User: How does a nanobody grip a helical surface where hydrophobic side chains lie among charged lysines and glutamates? My target is the ATP synthase epsilon chain.

Target sequence: MNKIIRVKIVTPTSIVFDQEAQEVTMHGELGEFGVLPGHELLISSLKAGLTKITVGNSVLKYFVYSGLAEVTKTNVNIVTEFAVDTNNLQTHEIAEKIVLLKKEISEEKGETKNDIIKLDIARYESLLACFE

Starting nanobody: QLQLQESGPGLVKPSETLSLTCTVSGGSISSRTNFWGWIRQPPGKGLEWIGDIYVPGLAVYNPSLENRVTISVDTSKNQFSLKLSSVTAADTAVYYCARDPGDYFDDNELLVRGQGTLVTVSS

Structure prediction before any mutation:
Amino acid sequence: MNKIIRVKIVTPTSIVFDQEAQEVTMHGELGEFGVLPGHELLISSLKAGLTKITVGNSVLKYFVYSGLAEVTKTNVNIVTEFAVDTNNLQTHEIAEKIVLLKKEISEEKGETKNDIIKLDIARYESLLACFE
Amino acid sequence: QLQLQESGPGLVKPSETLSLTCTVSGGSISSRTNFWGWIRQPPGKGLEWIGDIYVPGLAVYNPSLENRVTISVDTSKNQFSLKLSSVTAADTAVYYCARDPGDYFDDNELLVRGQGTLVTVSS
Repeated sequence: MNKIIRVKIVTPTSIVFDQEAQEVTMHGELGEFGVLPGHELLISSLKAGLTKITVGNSVLKYFVYSGLAEVTKTNVNIVTEFAVDTNNLQTHEIAEKIVLLKKEISEEKGETKNDIIKLDIARYESLLACFE
Repeated sequence: QLQLQESGPGLVKPSETLSLTCTVSGGSISSRTNFWGWIRQPPGKGLEWIGDIYVPGLAVYNPSLENRVTISVDTSKNQFSLKLSSVTAADTAVYYCARDPGDYFDDNELLVRGQGTLVTVSS
């Protein structure tokens, strides 16, 4: 097996991942699915979970909360509003972020920002749940 | 199967301390993937988040209650507890302990919680 695919994970503010890979596994609406080079064209909605990307002999892990994957024979483009590199991330760091968000929403006097903070709490709690 | 059970007095006098314990079975409160916390529902009102703890030491409380509330853990008994000091009639509510109370903004139908215990503050 000598073929590769180019995998990108893109948010509105950054490119979280952009490398050549041998395989990527994602969480779609119908369950987890894998993409190898030469895959047929596919557009899939993504659910919360770890995207696993095989690069050489390593498997890299990125949490994606939601989004779309566009799959071609040579590319996988993941477009999401929330993705996190989990490869060196510890649960304590995630828990501290959740505590900060809960303090922020508790201190917010108006309700205009509450929905945004609630979404971020849900995102980080989903991320935390991916660790065992 | 994970289960949570509240225990404690159902009647508390004004100005005293409300004290409840949640006993967890079928799982560990020391889990690094979960928060543990308390919510309450006053009669005829919506759910109110009280606070959460991440074991061993990150706690966060609702600011409206922060000066009166403490959540603590006893990992040897797989229990966590609530103390709410200086209670008034406004603290009468059904109290629930929960795993990952989540955002206190959702309906609690799928929340992993106990069955709830009514605490009445009355003379």

Reply: It has to cover the greasy patches while leaving nearby charges paired or exposed to water. Every structure and outcome here is computed, with nothing measured at the bench. Numbering runs sequentially along each chain, without an antibody scheme, and every swap is in the binder.

User: What does Y54L/G102D do? In CDR2, Y54 hydrogen-bonds to target T91 and rests on target A95. In CDR3, G102 grazes target K102 and E125.

Reply: It ranks worse than the start, with no reliable pose. Losing the hydrogen bond or putting an acid near target E125 could each be responsible.

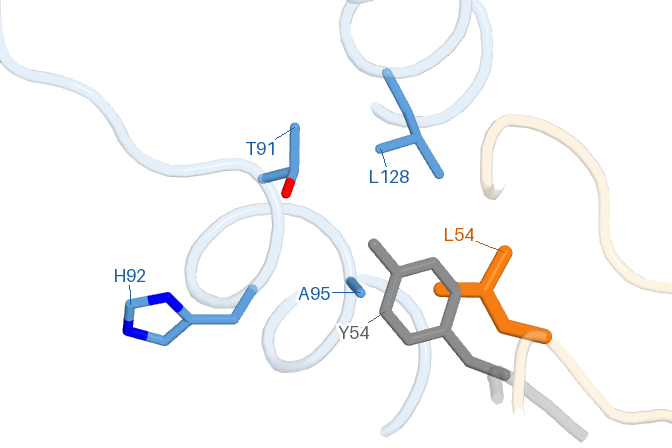
Y54L near target T91, H92, A95 and L128, with the old side chain gray, the new one orange and target residues blue. Only one of the repeated predictions is pictured each time, with dashes for its possible hydrogen bonds; the text counts only contacts that most of the models share.

User: And Y54Q/A59W, which changes that tyrosine and a CDR2 alanine that brushes target V99?

Reply: This design is predicted to bind far worse than the start, and its placement is uncertain. Glutamine lacks the aromatic ring and tryptophan may crowd the helix, but their effects cannot be separated.

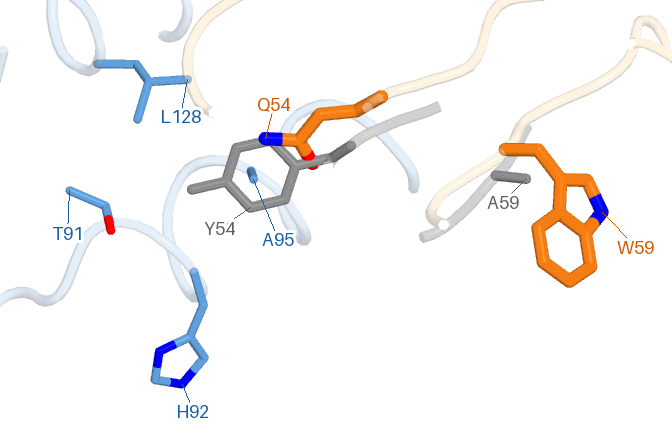
Y54Q/A59W with target T91, H92, A95 and L128.

User: L58 in CDR2 lies against target A95, E96 and V99. What about L58V?

Reply: It ranks far worse than the start. No dependable pose emerges, but valine is shorter and branches nearer the backbone, so it may fail to reach across this patch.

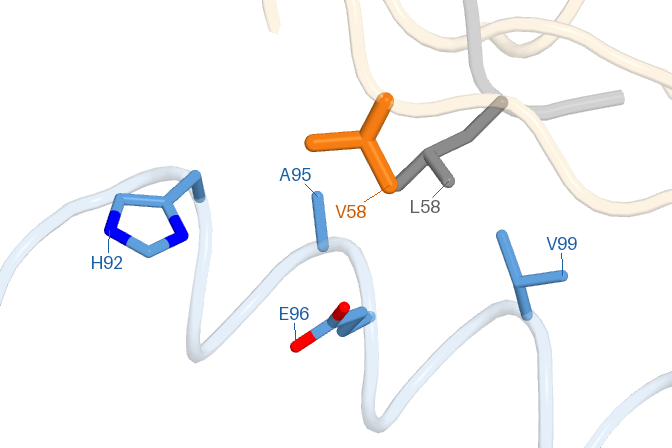
L58V beside target H92, A95, E96 and V99.

User: How about R32N/D52W? R32 in CDR1 skims target T91 and L128, while D52 in CDR2 forms a salt bridge with target K102.

Reply: The pair ranks worse, so the start stays. The new contacts are uncertain. Tryptophan cannot keep the salt bridge, a plausible cost, though R32N may contribute.

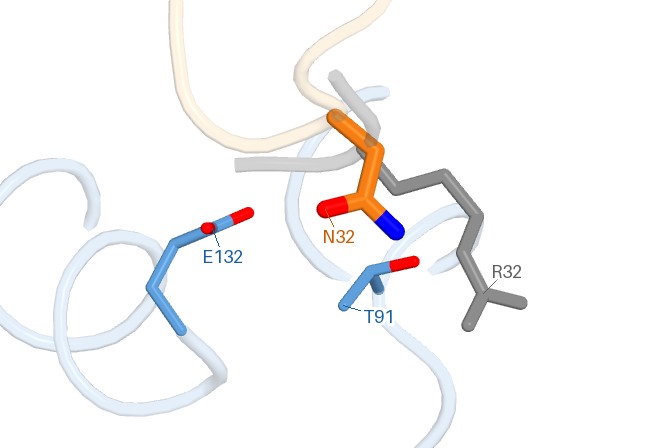
R32N with target T91 and E132.

User: What about G102A, at the glycine just within reach of target K102 and E125?

Reply: It ranks about the same as the start and is not kept. Alanine makes the same faint contacts, so a methyl group apparently adds little.

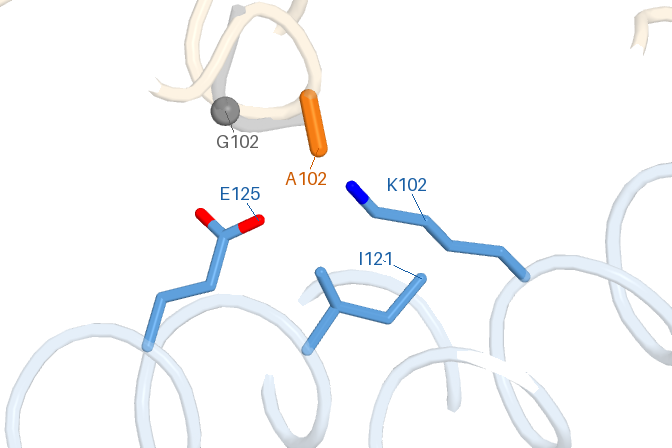
G102A near target K102, I121 and E125.

User: T33 in CDR1 leans on target F131. How does T33M fare?

Reply: It is predicted to bind worse than the start. The binder cannot be placed with confidence, but methionine may be too long for this spot.

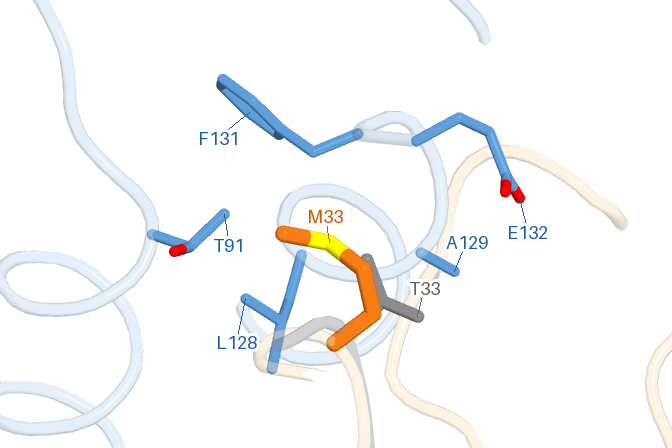
T33M laid onto the earlier design's pose, with target T91, L128, A129, F131 and E132.

User: And L58K/G102A, changing the leucine over target A95, E96 and V99 along with the CDR3 glycine?

Reply: That ranks far worse than the start, without a trustworthy pose. Since G102A alone changes little, L58K is the likely cause, perhaps because it puts a charge against nonpolar surface.

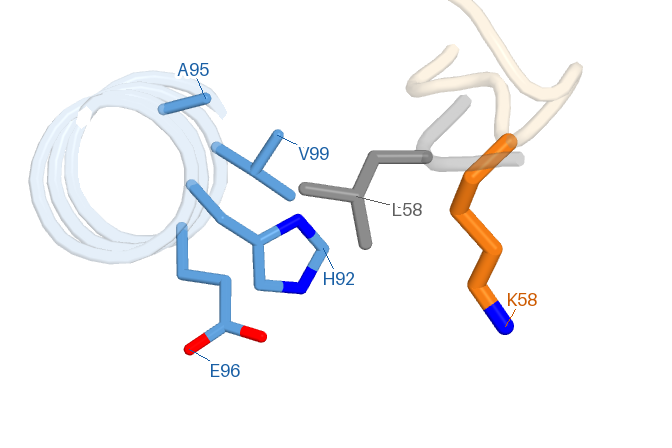
L58K laid onto the earlier design's pose, with target H92, A95, E96 and V99.

User: Binder Y54 and L58 both touch target A95. What happens with Y54I/L58F?

Reply: Predicted binding is far worse than for the start, and the geometry is unresolved. Both replacements are hydrophobic, which suggests that shape, or the tyrosine's hydrogen bond, matters beyond greasiness.

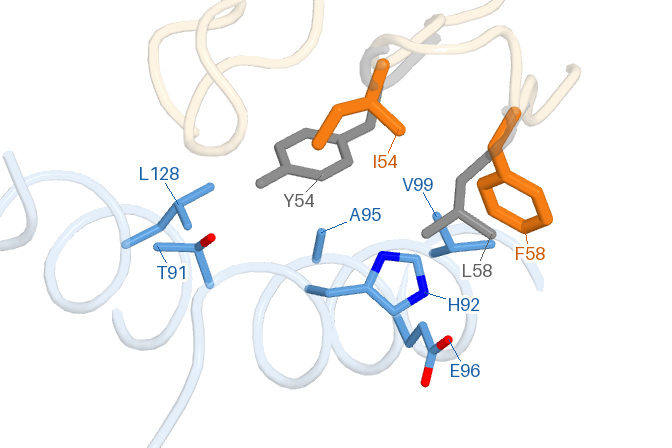
Y54I/L58F laid onto the earlier design's pose, with target T91, H92, A95, E96, V99 and L128.

User: What of Y54P/Y104P? Y54 meets target T91 and A95, and Y104 in CDR3 sits against target I105.

Reply: It ranks far worse, leaving the start as the best design so far. There is no reliable pose to inspect. The prolines remove both rings and restrict the backbone, so either loop could be distorted.

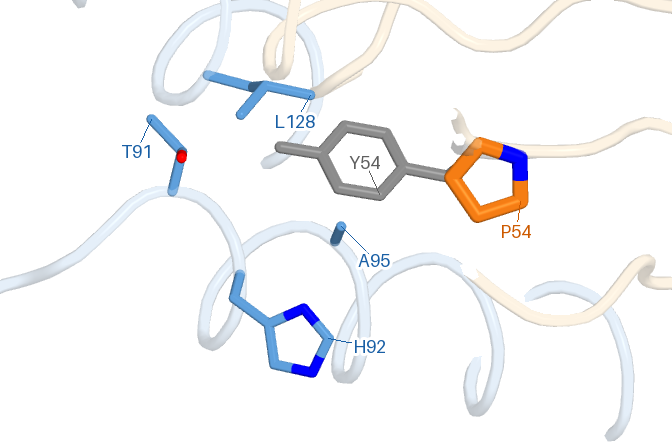
Y54P laid onto the earlier design's pose, with target T91, H92, A95 and L128.

User: And G102W, where glycine only grazes target K102 and E125?

Reply: This ranks better and becomes the best design so far. W102 lies against target K102, I105 and I121, its broad ring probably covering nonpolar surface that glycine and alanine cannot. Contact with target L128 passes from binder F35 to T33, and binder D103 comes near target E125, a possible repulsion.

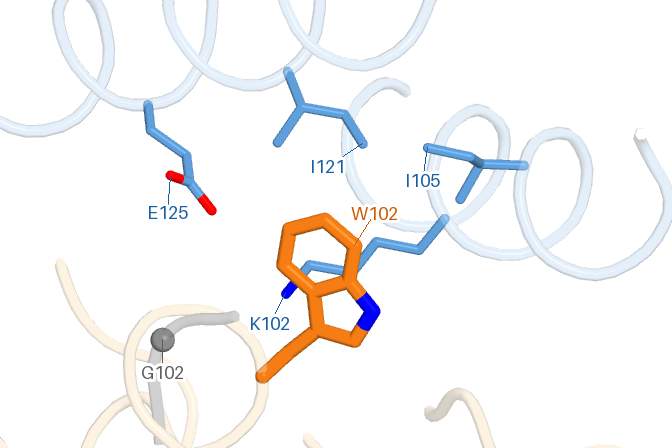
G102W with target K102, I105, I121 and E125, the old binder laid onto the new pose.

User: With W102 in place, what does N34H/P56S do? Neither N34 in CDR1 nor P56 in CDR2 touches the target consistently.

Reply: The design is predicted to bind better, and both swaps carry forward. S56 hydrogen-bonds to target H92, while H34 has no stable contact. That bond may help, though either swap could also act through loop shape.

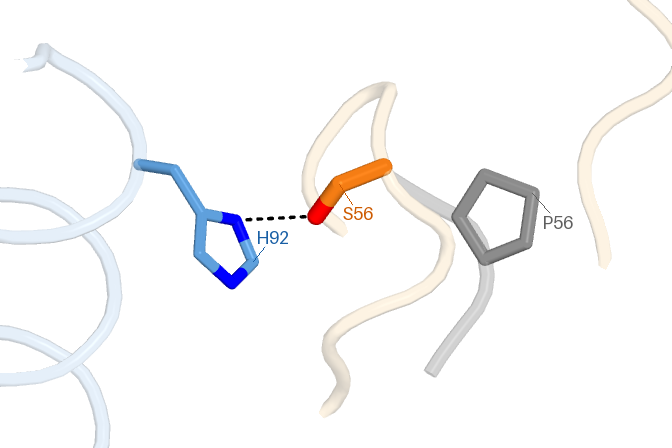
P56S with target H92, the old binder laid onto the new pose.

User: V60 in CDR2 now contacts target V99, K102 and K103. What about V60S?

Reply: It ranks about level with the best design so far and is not kept. S60 touches only target K102, binder L58 loses target V99, and the S56 hydrogen bond disappears. Those contacts seem dispensable here.

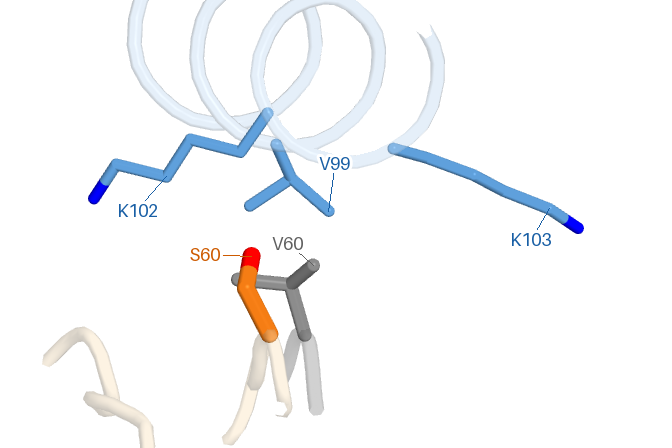
V60S beside target V99, K102 and K103.

User: Binder T33 now nestles among target L128, A129, F131 and E132. How does T33V do?

Reply: The ranking is essentially unchanged, so threonine stays. Valine keeps the same neighbors, though the S56 hydrogen bond is lost. Given methionine's earlier result, compact shape seems to matter more than the hydroxyl.

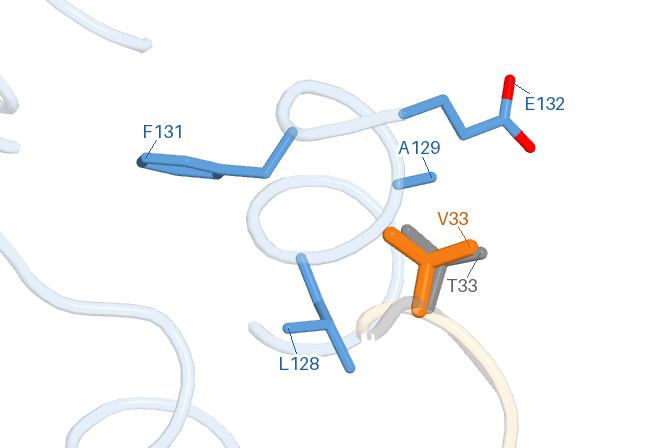
T33V among target L128, A129, F131 and E132.

User: And V60I/W102P? The valine meets target V99, K102 and K103, and the tryptophan covers target K102, I105 and I121.

Reply: It ranks worse than the best design so far. I60 keeps valine's partners, but P102 makes no lasting contact. Binder Y104 picks up target K118, D103 leaves the vicinity of target E125, and S56 loses its hydrogen bond. The missing tryptophan is the likeliest cost, although neither swap is tested alone.

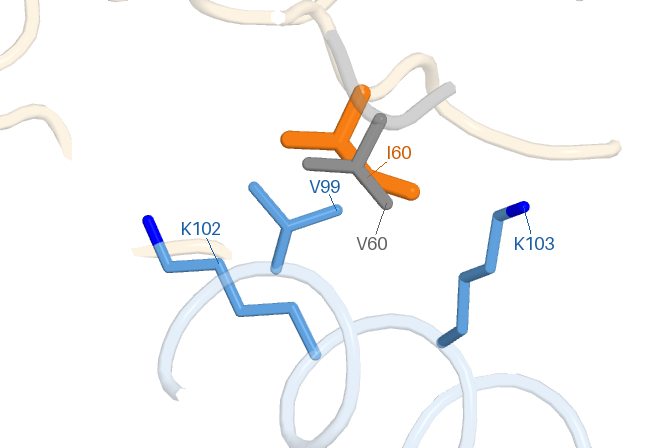
V60I beside target V99, K102 and K103.

User: What about R32G/V60S? R32 now rests on target T91 and hydrogen-bonds to the backbone of target F131, and V60 has the same partners as before.

Reply: This design ranks better, and both swaps are kept. G32 only brushes target T91 and L128, and S60 touches target K102. Binder H34 gains a hydrogen bond to target E132, and binder F35 and Y54 reach target L128, while T33 loses target A129 and S56 its hydrogen bond. V60S alone is neutral, which points to R32G, at least in this pairing. Removing the long arginine may let its neighbors settle closer.

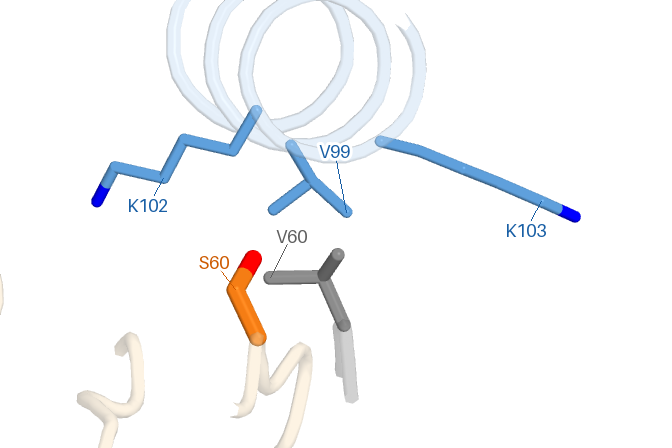
V60S with target V99, K102 and K103.

User: Which design is best overall?

Reply: The one carrying R32G/N34H/P56S/V60S/G102W, which ranks far better than the start and has a confidently predicted interface.

Its sequence: QLQLQESGPGLVKPSETLSLTCTVSGGSISSGTHFWGWIRQPPGKGLEWIGDIYVSGLASYNPSLENRVTISVDTSKNQFSLKLSSVTAADTAVYYCARDPWDYFDDNELLVRGQGTLVTVSS

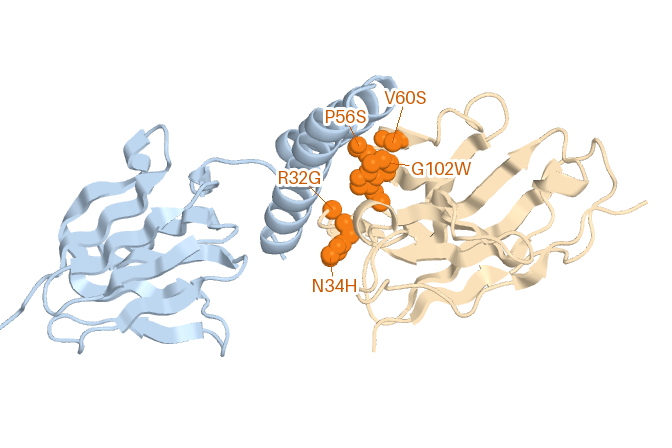
The whole final complex, target pale blue and binder pale orange, with side chains that differ from the start as orange spheres.

User: So what does this target want from a binder?

Reply: The predictions favor closely fitted hydrophobic contacts with polar partners alongside. That means a large aromatic at binder position 102 against target K102, I105 and I121, leucine at 58 across target A95, E96 and V99, and a compact threonine or valine at 33 beside target F131. Glycine is favored at 32, at least with H34 bonding to target E132 and serine at the tolerant position 60.

The best design also keeps F35 on target A95, I98, V99 and L128, Y54 hydrogen-bonded to target T91, and D52 paired with target K102. The evidence there is thinner, since F35 is never varied and the other two change only alongside other swaps.

The predictions argue against shortening or charging binder L58 and against a long side chain at 33. Every design that replaces Y54 or D52, or puts proline into CDR3, also ranks worse.